Side-chain swaps in a nanobody against a DUF4440 protein

The target was a DUF4440 domain-containing protein from a Cyclobacteriaceae bacterium.

Target sequence: MKRITYLMMLAAFAFSCVPEDKFDKATIEQEVRLMLNAYDDSVRTKGLEGEFDFLDNSDEFYWVPPGYKYAINFDSVASILRQTAPQLSYITNEWDTLRVQALSKNYASFSGVVKSVVVTSSNDTIRTKLSETGLAVKRKTGWKLLSGQTNVVR

Starting nanobody, numbered sequentially like the target: QVQLVESGGGLVQPGGSLRLSCAASGFTLKDAINSWVRQAPGEGFEWVSSIDPFGDTDDGDSAKGRFTTSRDDAKNTLYLQMSNLQPEDTGVYYCATQHAVVLHVSLDSWGQGTQVTVSS

Predicted starting complex, target first:
Amino acid sequence: MKRITYLMMLAAFAFSCVPEDKFDKATIEQEVRLMLNAYDDSVRTKGLEGEFDFLDNSDEFYWVPPGYKYAINFDSVASILRQTAPQLSYITNEWDTLRVQALSKNYASFSGVVKSVVVTSSNDTIRTKLSETGLAVKRKTGWKLLSGQTNVVR
Amino acid sequence: QVQLVESGGGLVQPGGSLRLSCAASGFTLKDAINSWVRQAPGEGFEWVSSIDPFGDTDDGDSAKGRFTTSRDDAKNTLYLQMSNLQPEDTGVYYCATQHAVVLHVSLDSWGQGTQVTVSS
């Protein structure tokens, strides 16, 4: 009786041991990598206002910009971007390193280093490395940046 | 165009005081991190102090206990109150505002500097 119960439990357990979560981690991670590249392309072609297509405009959004002690909301980020955009004539960004980890069908984390080259409207060229870690969320309109932190790498 | 104009430098005796000002136009200082940076003759740049959009200040080792950074938001002006000045404080003092933007860009604007000379 115990061995038959154990065998039936083992068979049920074998059926319950379905391989990995139904969401395809590799597909989600590729979608987020594509979004992060499209974000960089948008900023390159449109300037800083190109960020707005990729930021989650919601009460859930927060970011810690370089040097800030506390996170700021979407409206504050938008204000900074709009005030800074006319001072830049040209931006290129490239991921030097990038790790993406799918957490679910709708959430992923990312972390990496970006090489940024900026030309100001006064014709100064500035080269910066940025360390960036954050969360992406999938909305009806696509993947968006939800929260995170950017810091300058010395 | 962002413009930062420092003023208030000059010659002062050891133990003396100065108040530096940095008037900004083309950008709202409250929206950024604002810093004082100095350069002694033949030396590199040294961070002196910063103030953030929330009004919180951070002081470098050279500034602790002697210098106070503040910002007047209505005048869009950054200040450095310097006290107990010593010859080692001699240098050109710059204000800088970090137009740090979220995600993949960081930009600084700098003034032309104001000379501080501490000698007897």

All structures and changes in binding described here were predicted, not measured.

The first mutant was F27R+V102I+S109G. The binder's Phe27, in CDR1, had packed against target Gln83. In CDR3, Val102 had rested on target Trp63 and Val77, and Ser109 had grazed Gln87. Relative to the parent sequence (the best design so far, here the starting one), the swaps seemed to disfavor complex formation. The mutant could not be placed reliably on the target, so contacts offered no explanation.

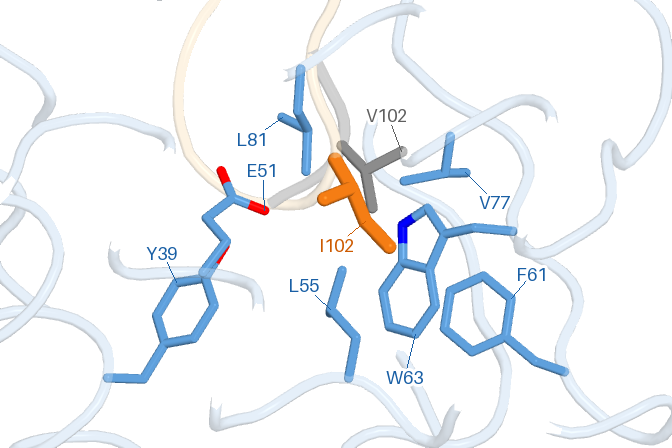
V102I near target Trp63 and Val77, with the old side chain gray, the new one orange and target residues blue. Throughout, dashed lines are the polar contacts of just the one model drawn; some don't hold up in repeat predictions, and the text doesn't count them.

In D31F+H104G, CDR1 lost Asp31, which had hydrogen-bonded to target Tyr68 and Gln83. CDR3 lost His104, which had packed on target Tyr39, Asn93, Trp95 and Val114 and bonded to Asp40, Ser116 and Glu132. The pair was expected to leave affinity about intact, and the parent was kept. Phe31 lay against target Ser79, Ile80 and Gln83, while Gly104 retained only the backbone bond to Ser116. Either the histidine contributed little overall or the new packing offset its loss.

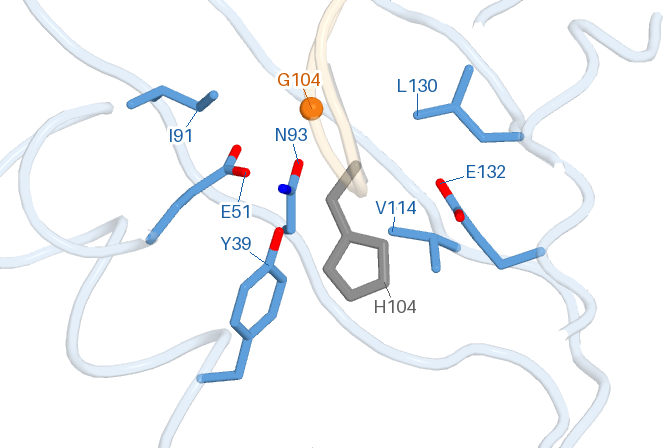
H104G near target Tyr39, Asn93 and Glu132.

L103S replaced a CDR3 leucine that had packed on target Tyr39, Trp63, Glu132 and Leu145, with its backbone bonded to Thr150. Benchmarked against the parent, the mutant ranked about equally for predicted binding and was not retained. Ser103 only brushed target Tyr39 and Glu51, suggesting that the leucine's bulk was dispensable.

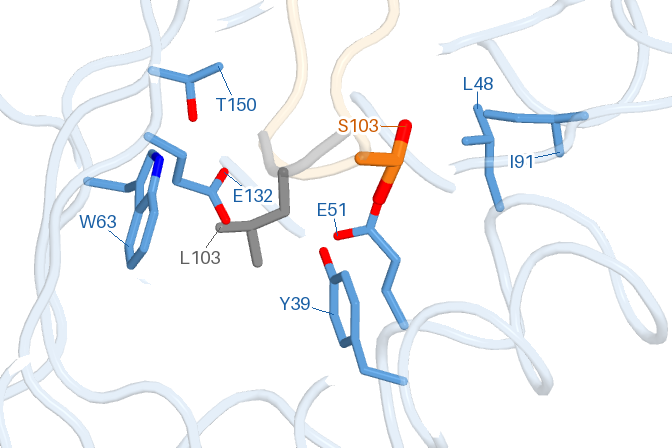
L103S near target Tyr39, Glu51 and Trp63.

D31L+V102P+H104G removed the binder's Asp31 and His104 again, along with Val102 from beside target Trp63 and Val77. Scored against the target, it showed a large gain in predicted affinity and became the parent. Leu31 packed on target Gln83 and Thr84, Pro102 added Pro65 to the valine's partners, and the Gly104 backbone bonded to Ser116 and Glu132. The binder's N-terminus also reached target Ser122 and Asp124. A rigid proline near a flexible glycine may have helped CDR3 settle, though no single swap could be credited.

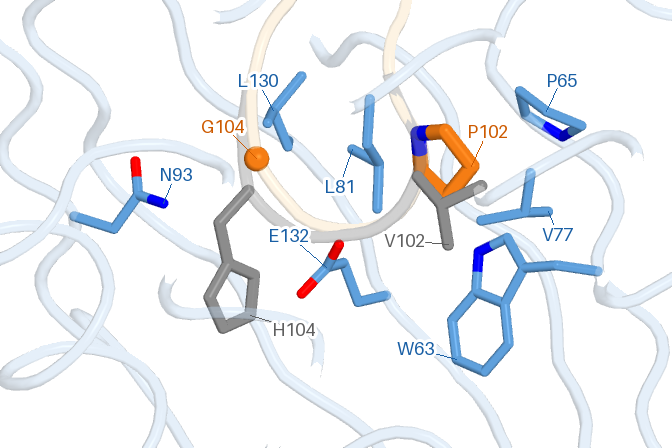
H104G and V102P near target Trp63, Pro65, Val77 and Glu132.

Next came F27R+L31Y+L103I. In the new parent, Phe27 touched target Gln87 and Leu88, and Leu31 touched Gln83 and Thr84. Leu103 packed around target Trp63 and made backbone bonds to Tyr39, Glu132 and Thr150. Following these swaps, the target was predicted to be bound worse than by the parent. Arg27 and Tyr31 bonded to target Gln87 and Gln83, respectively, but Ile103 kept only the Tyr39 bond, and the N-terminal contacts disappeared. Branching close to the backbone may have hindered the fit at 103.

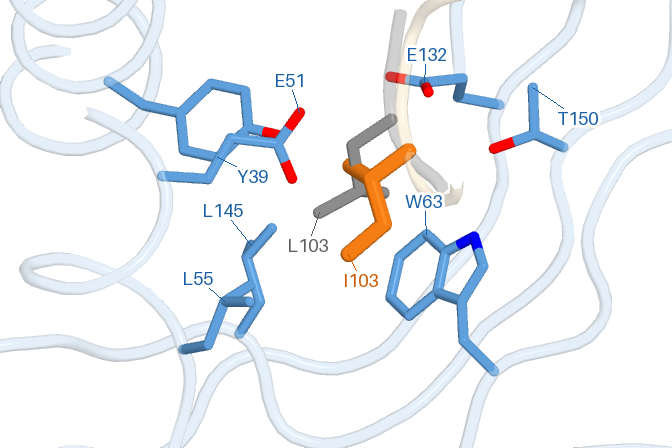
L103I near target Tyr39, Glu132 and Thr150.

F27L+P53L+A100Y altered all three binding loops: Phe27 beside target Gln87 and Leu88, Pro53 of CDR2 on Tyr68, and Ala100 of CDR3 on Pro66. In their presence, predicted binding appeared diminished, so the parent stayed. Leu27 shifted to target Gln83, Leu53 added Ile72 and Tyr100 added Val152, while the N-terminal contacts were lost. The extra bulk perhaps crowded the target's loop around Pro66 and Tyr68.

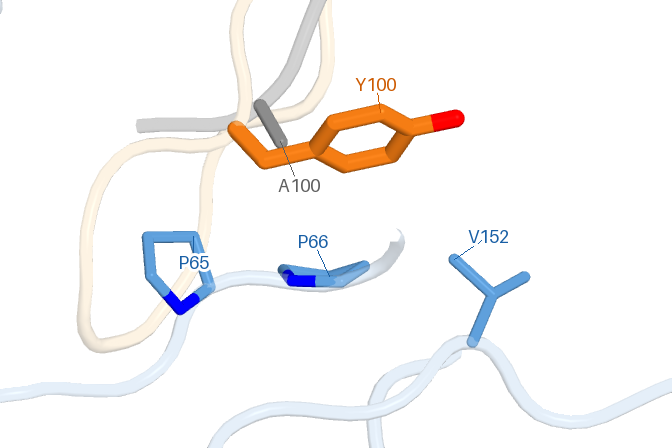
A100Y near target Pro65, Pro66 and Val152.

F54H+H99R exchanged CDR2's Phe54, which had packed on target Tyr68, Ile72, Ser76 and Ile80, and CDR3's His99, which had no lasting contact. Relative to the parent, the pair seemed to favor complex formation in the model, and it was carried forward. The binder shifted, giving up its N-terminal contacts and returning Phe27 and Thr28 to target Gln83. His54 lay on target Tyr70, and Arg99 bonded to Gln87. Arginine's reach toward that amide plausibly helped, but the swaps were not tested separately.

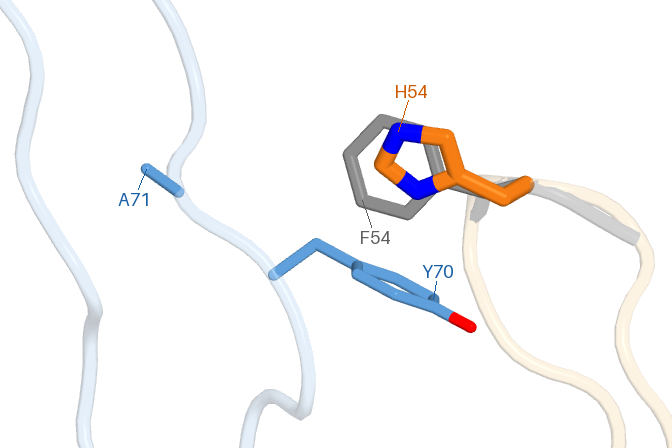
F54H near target Tyr70 and Ala71, with the old binder laid onto the new pose.

F27S alone removed the binder's aromatic ring from target Gln83. It was expected to lower affinity and was discarded. Ser27 scarcely reached the glutamine. Since mutants carrying arginine or leucine here had also fared worse, the broad, flat ring probably suited this helix surface or supported CDR1 itself.

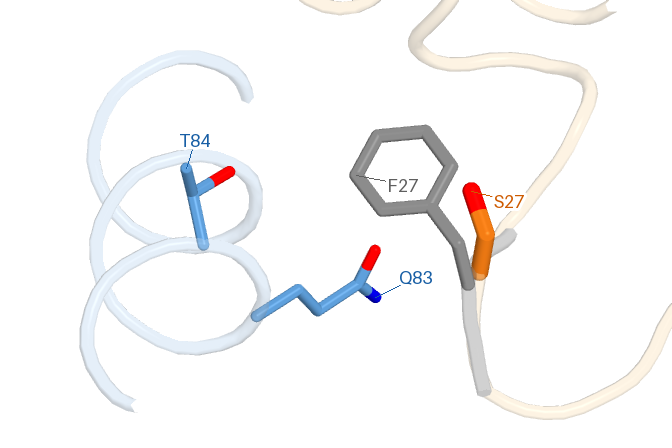
F27S near target Gln83 and Thr84.

F27L+I33L+R99M changed Phe27 on target Gln83, CDR1's Ile33 on Gly67 and Tyr68, and Arg99, the partner of Gln87. Benchmarked against the parent, it ranked far lower for predicted binding. Both leucines kept their predecessors' partners, whereas Met99 packed on target Ile80 and lost the Gln87 bond. Methionine cannot donate a side-chain hydrogen bond, which may explain part of the drop.

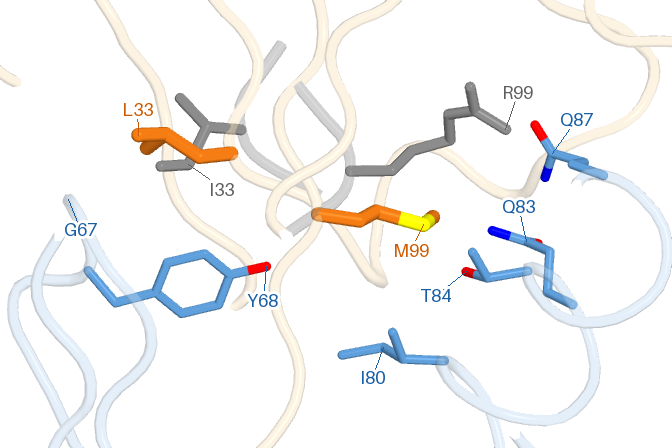
I33L and R99M near target Gly67, Tyr68, Ile80 and Gln87.

L31I+A32W changed neighbors in CDR1. Leu31 now packed on target Ser76, Ser79 and Ile80, with its backbone bonded to Tyr68, which Ala32 only grazed. Scored against the target, the mutant showed a large predicted loss in affinity. Trp32 reached target Ile80, but Ile31 kept only the backbone bond. The binder also lost Phe27's packing and side-chain bonds from Thr28 to target Gln83 and from Asp56 to Tyr70. The bulky indole may have pried CDR1 off the helix.

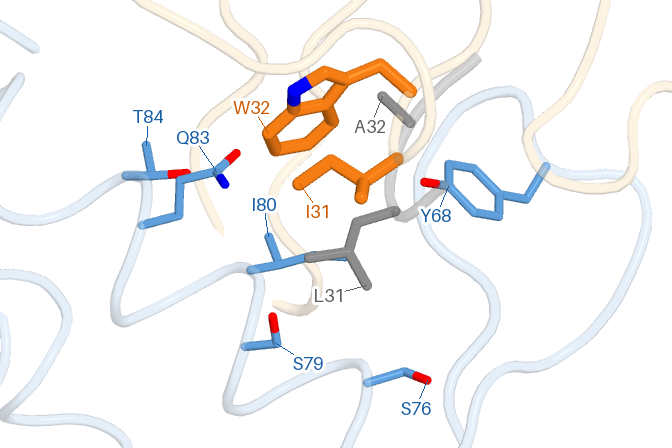
L31I and A32W near target Tyr68, Ser76, Ser79 and Ile80.

A32F+P53Y put rings in place of the binder's Ala32 and Pro53, both beside target Tyr68. Following the swaps, the target was predicted to be bound less well than by the parent. Phe32 met target Ile80, and Tyr53 spread over Tyr68, Tyr70 and Ile72, bonding to the Tyr70 backbone. Yet Phe27 left target Gln83 and Leu31 left Ser76, again suggesting that bulk at 32 displaced useful packing.

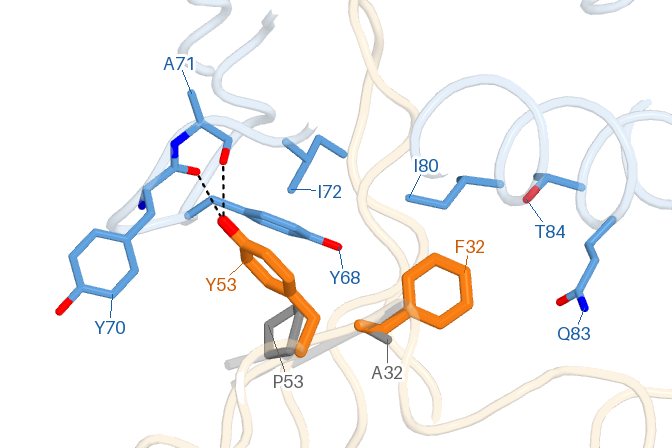
P53Y and A32F near target Tyr68, Tyr70 and Ile80.

T28S+R99A shortened CDR1's Thr28, bonded to target Gln83, and Arg99, bonded to Gln87. With both swaps present, predicted binding appeared greatly diminished, and the parent remained. Ser28 switched to target Gln87, Ala99 had no stable partner, and Phe27 and Leu31 lost contacts. Both mutants that gave up Arg99 had fallen sharply, consistent with an anchoring role, although each carried other swaps.

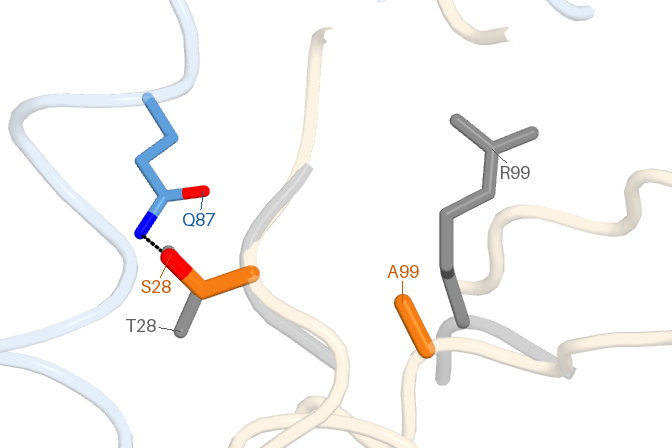
T28S and R99A near target Gln87, with the old binder laid onto the new pose.

G26D+P102I replaced CDR1's Gly26, which skimmed target Gln83 and Gln87, and Pro102, which packed on Pro65, Val77, Ile80 and Leu81 and made backbone bonds to Trp63 and Thr150. Relative to the parent, the pair seemed to disfavor the modelled complex and was set aside. Asp26 remained peripheral. Ile102 packed only on target Trp63 and Val77 and lost the Trp63 bond, so proline's shape probably mattered more than hydrophobic bulk.

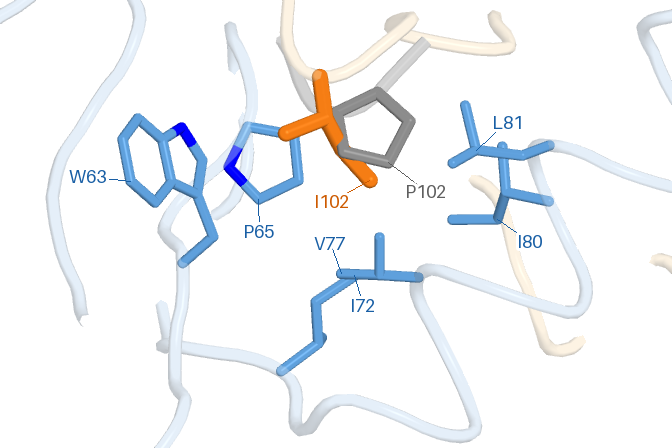
P102I near target Trp63, Pro65, Val77 and Leu81.

T57V+A100G changed CDR2's Thr57, which had no steady contact, and Ala100, now packed on target Tyr68. The pair was expected to raise affinity and became the parent. Val57 stayed clear of the target, while the Gly100 backbone bonded to Tyr68. Removing the methyl group may have allowed a closer approach, though an indirect effect of Val57 could not be excluded.

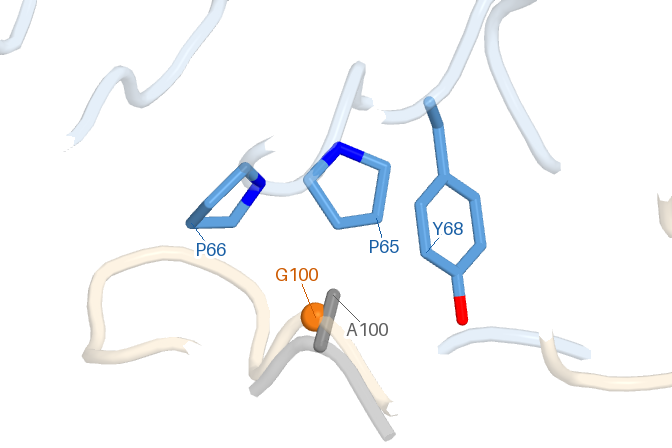
A100G near target Pro65, Pro66 and Tyr68.

L103S was then made in this parent, where Leu103 still packed on target Tyr39, Trp63, Glu132 and Leu145 and bonded to Thr150. Benchmarked against the parent, it ranked higher for predicted binding and was kept. Ser103 made backbone bonds to target Tyr39, Glu51 and Asn93, and its hydroxyl bonded to Glu51. Nearby, Val101 traded target Leu48 for Ile80 and Leu81. The same swap had been neutral in the starting design, so the remodelled CDR3 probably positioned serine to use these polar partners.

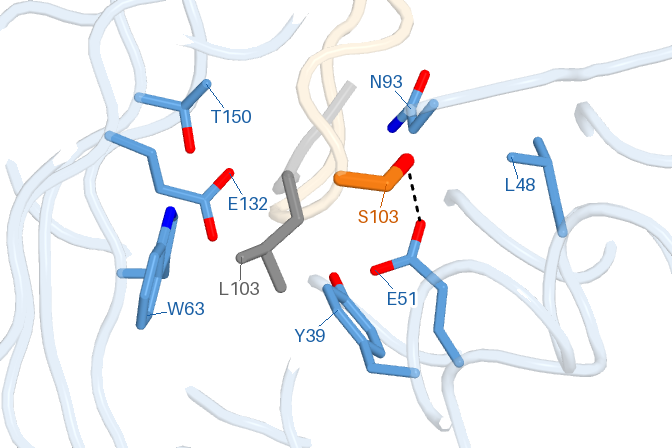
L103S near target Tyr39, Glu51 and Asn93.

This last mutant, D31L+F54H+T57V+H99R+A100G+V102P+L103S+H104G, was the best overall, with a confidently modelled interface and far better predicted binding than the start.

Final sequence: QVQLVESGGGLVQPGGSLRLSCAASGFTLKLAINSWVRQAPGEGFEWVSSIDPHGDVDDGDSAKGRFTTSRDDAKNTLYLQMSNLQPEDTGVYYCATQRGVPSGVSLDSWGQGTQVTVSS

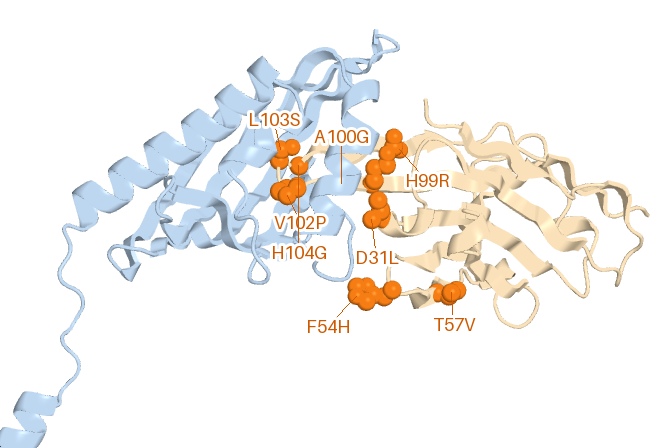
The final complex, with the target pale blue, the binder pale orange and side chains differing from the start as orange spheres.

Against the target helix running from Ser76 to Gln87, the predictions favored an aromatic Phe27, an aliphatic Leu31 and hydrogen-bond donors in Thr28 and Arg99. On the target's loop from Gly67 to Tyr70, the best design placed Ile33, Pro53, His54 and a close-fitting Gly100, with Asp56 and Asp58 pairing with target Lys69. In CDR3, the predictions favored a compact Pro102 against target Trp63 and Val77, a small, polar Ser103 facing Glu51, and glycine at 104, flanked by nonpolar Val101, Val105 and Leu107. They disfavored replacing Phe27 or Arg99, enlarging positions 32, 53 or 100, and isoleucine at 102 or 103, although only the Phe27 lesson rested on an isolated swap.